User: The target is a tyrosine-specific protein phosphatase domain-containing protein from a Candidatus Rokubacteria bacterium. How does this minibinder sit on it?

Target: MVTIAHPALPPEGRLICGPRPLRPFREGVAALVELGVSTIACLLDDHEMPAELVAAYETAALEIVRFQIPDCGRPASAGALSAFLDDLLLRLRRRETIYLHCVAGLGRTGTVLACLLKTAGAPGDPVGLVRAIYDARALETEEQQRFARTFVPATRPSSAGGASSGRGDRLGAGS

Starting binder: QFSDKERLDIMLIIVDALDAKVHRLKDAGGDPREIEILELLVVIAFDDYRDYRVAVYRRRDKQ

Expert: Two binder helices lie mostly against target loops. The first covers target Arg20, Leu22, Arg23 and Pro24. The second runs past target Ala104 and forms salt bridges with Asp71, Asp135, Arg137 and Glu140. All structures and binding outcomes here are computed predictions, not measurements.

User: What do the binder swaps Asp16Tyr and His23Tyr do?

Expert: Asp16 pairs with target Arg20 and Arg23, while His23 touches target Pro24 and Glu27. The mutant ranks far lower, with no reliable placement. Losing Asp16's negative charge is a plausible cause.

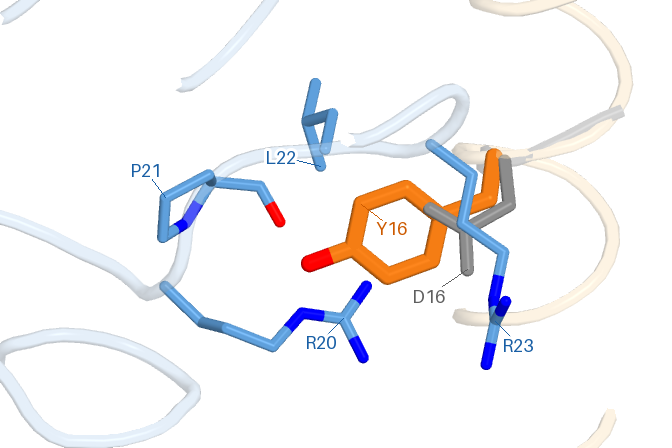
Asp16Tyr overlaid on the starting pose near target Arg20 and Arg23, with the old side chain gray, the new orange and the target blue. Here and below, any dashes link polar atoms that lie close in one sampled model; the text counts only contacts that most of the models share.

User: And Phe46Gln with Asp61Trp?

Expert: Phe46 rests on target Pro19, and Asp61 hydrogen-bonds to target Glu142's backbone. This is a much poorer predicted binder. Its position is uncertain, so contacts cannot explain the drop.

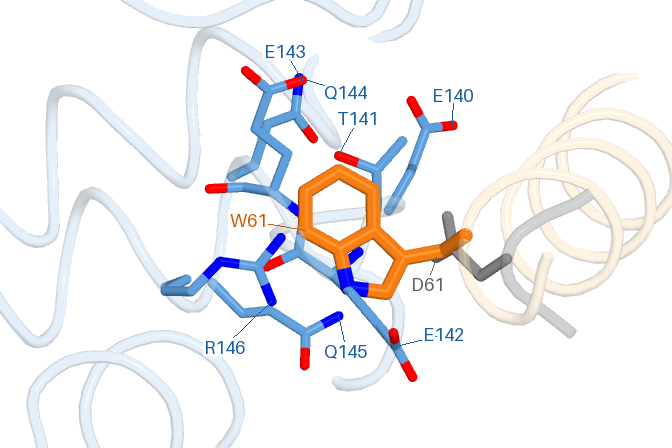
Asp61Trp overlaid on the starting pose near target Thr141 and Glu142.

User: What about Arg50His and Arg53Thr?

Expert: Arg50 forms a salt bridge with target Asp135, as Arg53 does with target Asp71 and Glu140. The modelled interaction gets far weaker. No clear pose emerges, perhaps because both positive charges go at once.

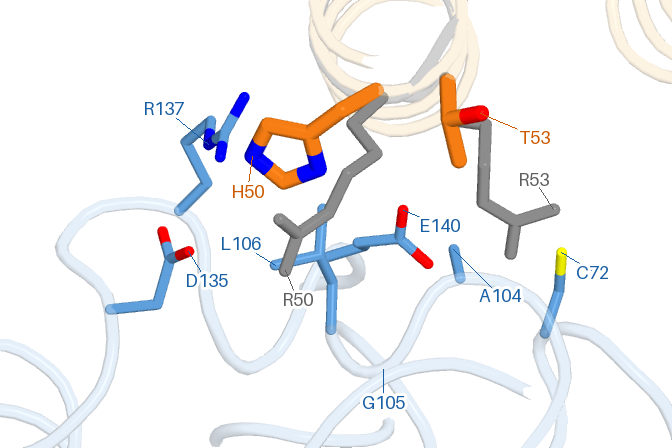
Arg50His and Arg53Thr overlaid on the starting pose near target Asp135 and Glu140.

User: Phe46Trp with Tyr49Arg?

Expert: The original rings lie against target Pro19 and Ala104, respectively. By the model, binding is much less likely, and the placement is unresolved. Extra bulk and charge may suit these small nonpolar partners poorly.

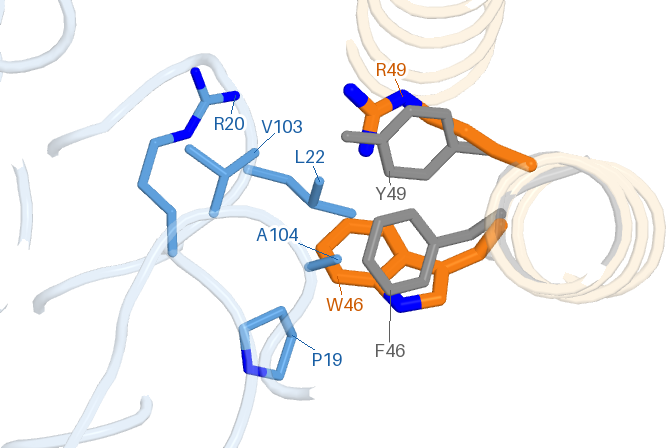
Phe46Trp and Tyr49Arg overlaid on the starting pose near target Pro19 and Ala104.

User: How about Val54Ala and Asp61Ser?

Expert: Val54 leans on target Arg137, and Asp61 on target Thr141 and Glu142. The mutant ranks lower. Its contacts are uncertain, but shorter side chains could leave gaps.

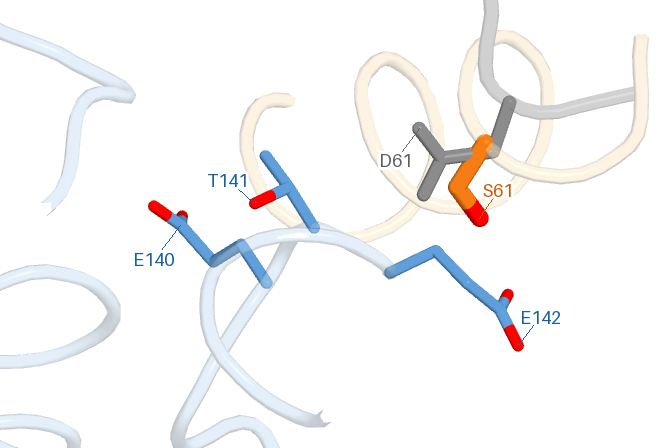
Asp61Ser beside target Thr141 and Glu142.

User: Val15Gly, Asp19Glu and Phe46Tyr together?

Expert: Val15 and Asp19 both touch target Leu22, while Phe46 meets target Pro19. The modelled interaction weakens sharply, leaving no dependable pose. Glycine may cost packing and helix stability, though its effect is not isolated.

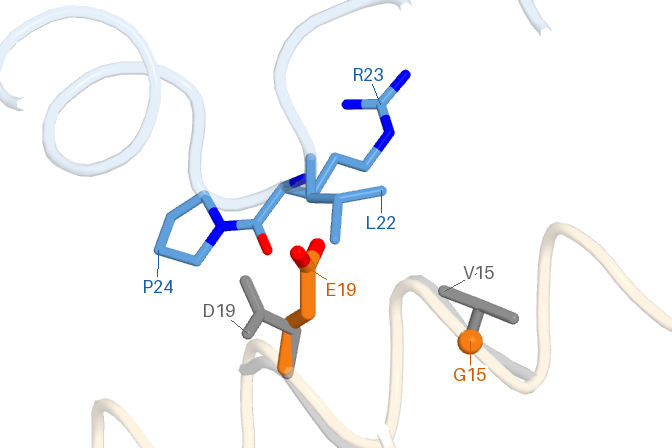
Val15Gly and Asp19Glu overlaid on the starting pose near target Leu22.

User: What happens with Arg50Tyr and Asp51Tyr?

Expert: Arg50 bonds to target Asp135 and the Ala104 backbone, and Asp51 pairs with target Arg137. The result is a far poorer predicted binder that the model cannot place. Neutral tyrosines can replace neither salt bridge, which probably matters.

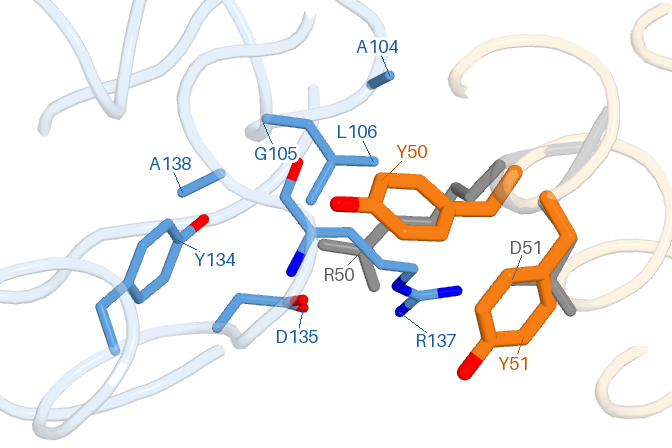
Arg50Tyr and Asp51Tyr overlaid on the starting pose near target Asp135 and Arg137.

User: Asp19Asn with Tyr49Pro?

Expert: Asp19 contacts target Leu22, and Tyr49 covers target Ala104. This mutant ranks far lower, with no settled pose. Proline is the likelier culprit, since it interrupts a helix's backbone hydrogen bonds.

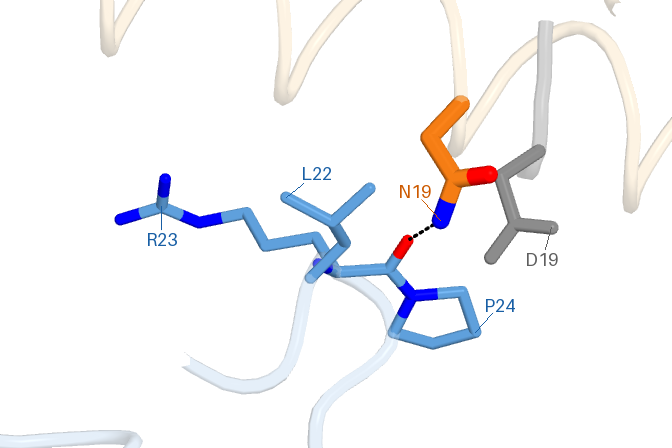
Asp19Asn beside target Leu22 and Arg23.

User: And Ala20Val with Asp51Glu?

Expert: Ala20 only grazes target Arg23 and Pro24, while Asp51 pairs with target Arg137. The mutant ranks far higher and replaces the starting design as the current lead. Val20 now rests against target Arg23, and Glu51 keeps the salt bridge. Fuller packing, a longer acid's reach, or both may help.

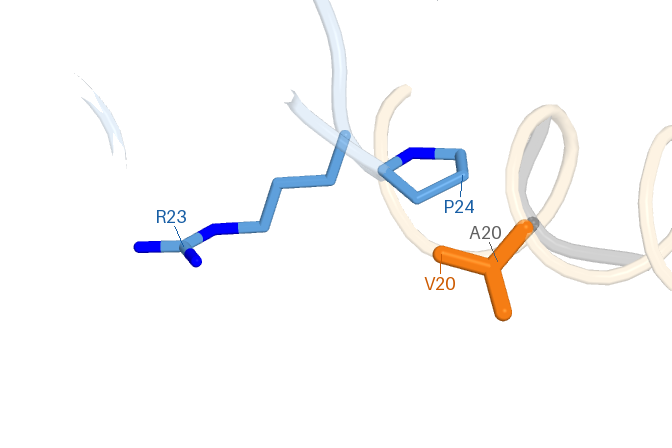
Ala20Val beside target Arg23 and Pro24.

User: From there, what about Phe46Leu, Glu51Asp and Arg53His?

Expert: Phe46 touches target Pro19, Glu51 pairs with target Arg137, and Arg53 with target Asp71 and Glu140. The modelled interaction gets weaker. Leu46 hardly reaches Pro19, Asp51 keeps its bridge, and His53 trades salt bridges for a hydrogen bond to Glu140. Binder Asp16 also loses its bridge to target Arg20. These losses may outweigh hydrogen bonds gained elsewhere.

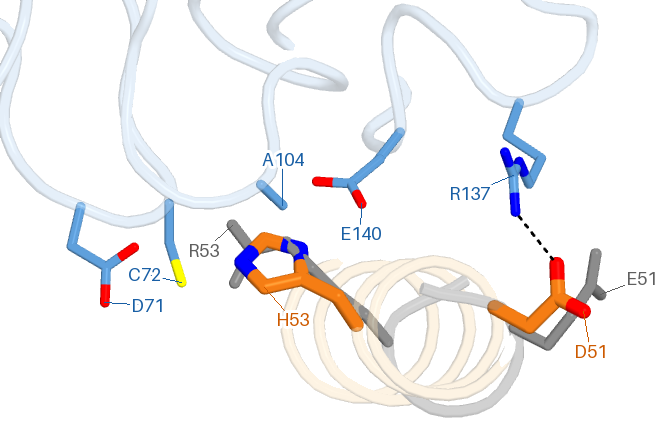
Arg53His and Glu51Asp near target Asp71, Arg137 and Glu140.

User: Leu12Ile and Val15Ile?

Expert: Leu12 brushes target Arg20 and Val103, and Val15 sits on target Leu22. This is a poorer predicted binder than the current lead. Ile12 gains packing against Val103 and Ile15 retains Leu22, so the contacts do not explain it.

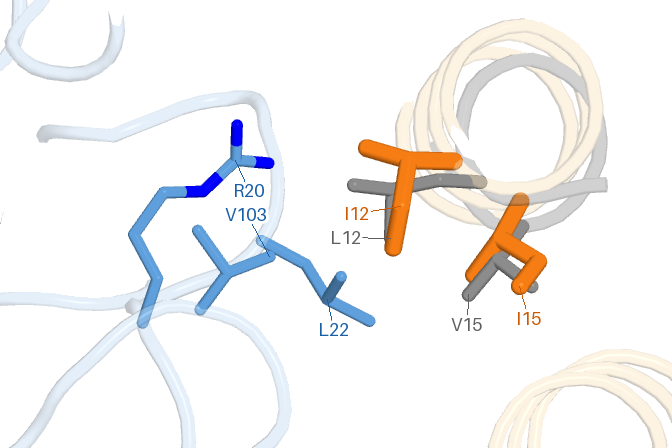
Leu12Ile and Val15Ile near target Arg20, Leu22 and Val103.

User: What do Tyr49Trp, Arg50Leu and Asp61Tyr do?

Expert: Tyr49 and Arg50 meet target Ala104, Arg50 also pairs with target Asp135, and Asp61 bonds to target Glu142's backbone. The model finds binding far less likely and gives no trustworthy placement. Leucine cannot make arginine's polar bonds, which may contribute.

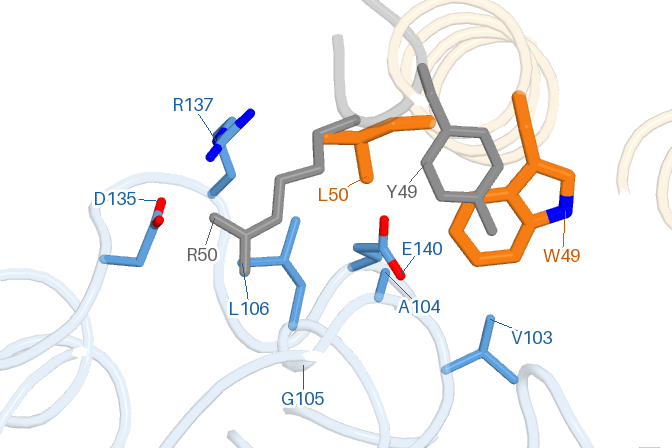
Arg50Leu and Tyr49Trp near target Ala104 and Asp135.

User: Asp19Val with Arg53Lys?

Expert: Asp19 touches target Leu22, while Arg53 links target Asp71 and Glu140. The mutant ranks far lower, its contacts unresolved. Lysine preserves the charge, so its different hydrogen bonding or the loss of polarity at binder position 19 may be responsible.

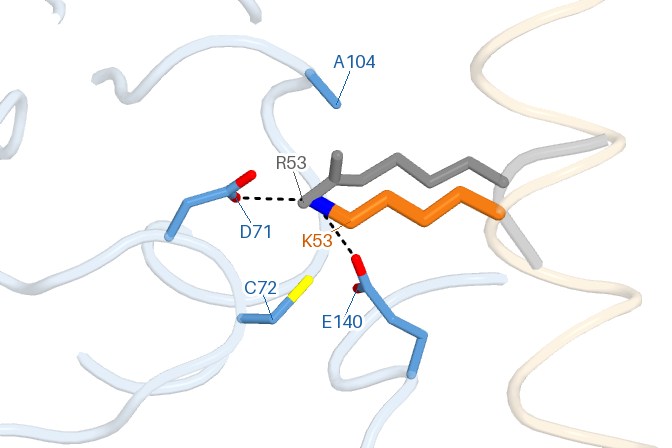
Arg53Lys near target Asp71 and Glu140.

User: How about Val15Ile, Asp16Gln and Glu51Gln?

Expert: Val15 meets target Leu22, Asp16 pairs with target Arg20 and Arg23, and Glu51 with target Arg137. The modelled interaction becomes much weaker, without a firm pose. Neutral amides probably substitute poorly for acids facing arginines.

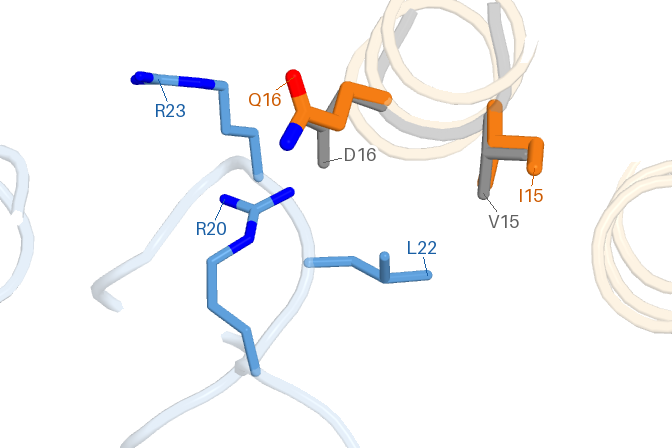
Asp16Gln and Val15Ile overlaid on the current lead's pose near target Arg20, Leu22 and Arg23.

User: Asp47Phe and Glu51Arg?

Expert: Both acids form salt bridges with target Arg137. This is a much poorer predicted binder, and its placement is unclear. Removing both partners and adding a positive charge likely turns attraction into repulsion.

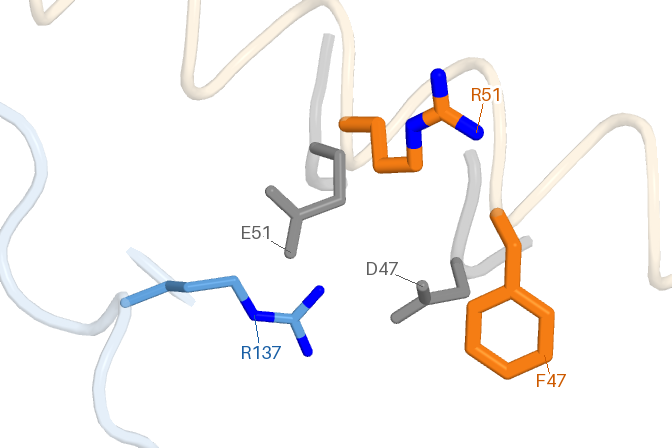
Asp47Phe and Glu51Arg beside target Arg137.

User: What about Asp19Asn, His23Phe and Asp47Glu?

Expert: Asp19 touches target Leu22, His23 meets target Pro24 and Glu27, and Asp47 pairs with target Arg137. The mutant ranks higher and becomes the current lead. Those contacts persist, Asn19 adds a hydrogen bond to target Arg23's backbone, and binder Phe46 now reaches Leu22. Asparagine's amide can donate a hydrogen bond where aspartate cannot, which may help, but no swap is isolated.

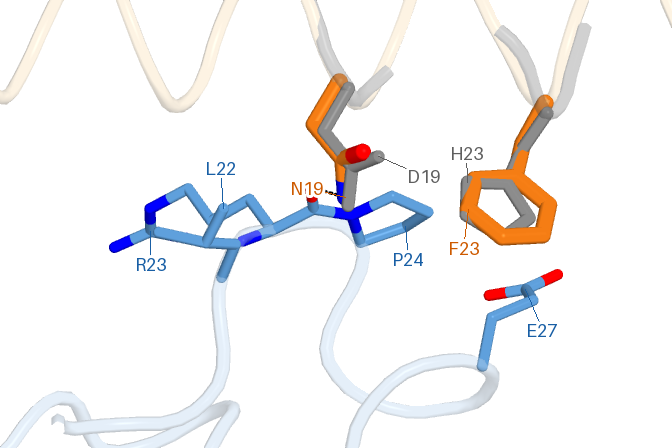
Asp19Asn and His23Phe near target Leu22, Arg23, Pro24 and Glu27.

User: On that design, Arg53His and Tyr57Ala?

Expert: Arg53 pairs with target Asp71 and Glu140 but lies near target Arg108, and Tyr57 covers target Cys72, Glu140 and Thr141. The ranking is about the same, so the current lead stays. His53 hydrogen-bonds to both acids, while Ala57 touches only Glu140. Less repulsion from Arg108 and new packing elsewhere may offset the losses.

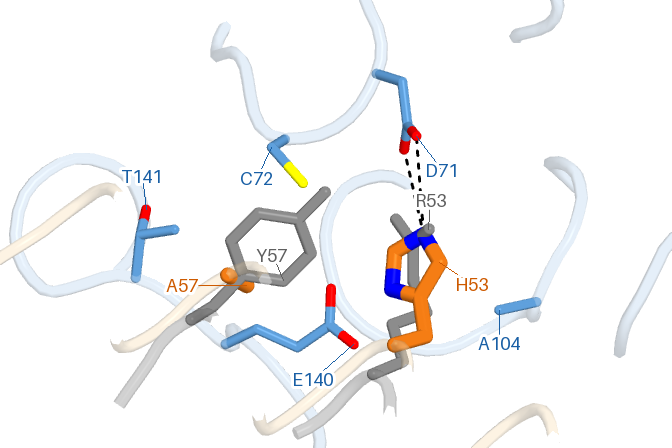
Arg53His and Tyr57Ala near target Asp71, Cys72 and Glu140.

User: And Glu51Asp alongside Arg53His and Tyr57Ala?

Expert: Glu51 pairs with target Arg137, and Arg53 and Tyr57 have the contacts just described. By the model, binding is about as likely, and the current lead is kept. Asp51 holds the salt bridge, while His53 and Ala57 behave as before. Acid length at position 51 seems to matter little here.

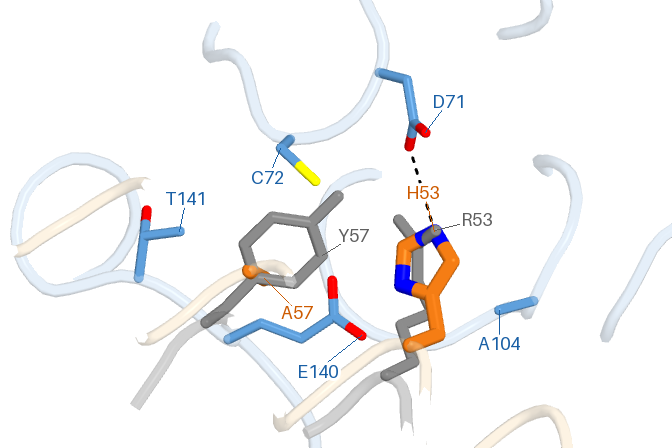
Arg53His and Tyr57Ala near target Asp71, Glu140 and Thr141.

User: Which design is best overall?

Expert: The one carrying Asp19Asn, Ala20Val, His23Phe, Asp47Glu and Asp51Glu. It ranks far higher than the start, with a confidently predicted interface.

Final binder: QFSDKERLDIMLIIVDALNVKVFRLKDAGGDPREIEILELLVVIAFEDYREYRVAVYRRRDKQ

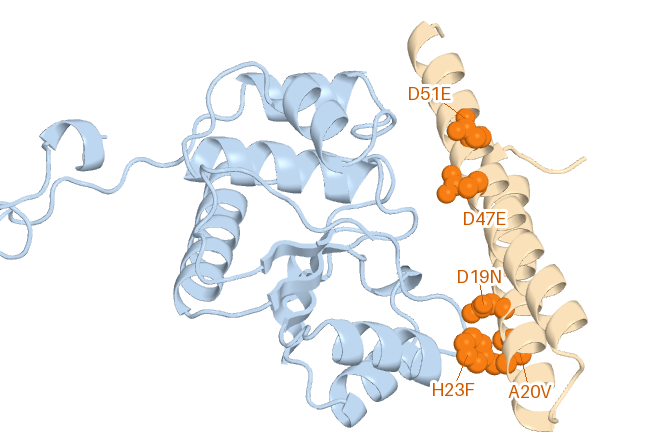
The final complex, with the target pale blue, the binder pale orange and changed side chains as orange spheres.

User: What does this target want from a binder?

Expert: On the first helix, the predictions favor an acid at 16 for target Arg20 and Arg23, and an amide at 19 for Arg23's backbone. Binder Val15, Val20 and Phe23 supply nonpolar packing along target Leu22 to Pro24.

On the second, they favor acids at 47 and 51 around target Arg137, and arginine at 50 for target Asp135 and the Ala104 backbone. Binder Phe46, Tyr49 and Asp61 look worth keeping, whereas histidine at 53 with alanine at 57 is tolerated.

Because swaps come in groups, these preferences are inferences. They argue against neutralizing the acids that face target arginines, replacing binder Arg50, or putting glycine or proline into the helices.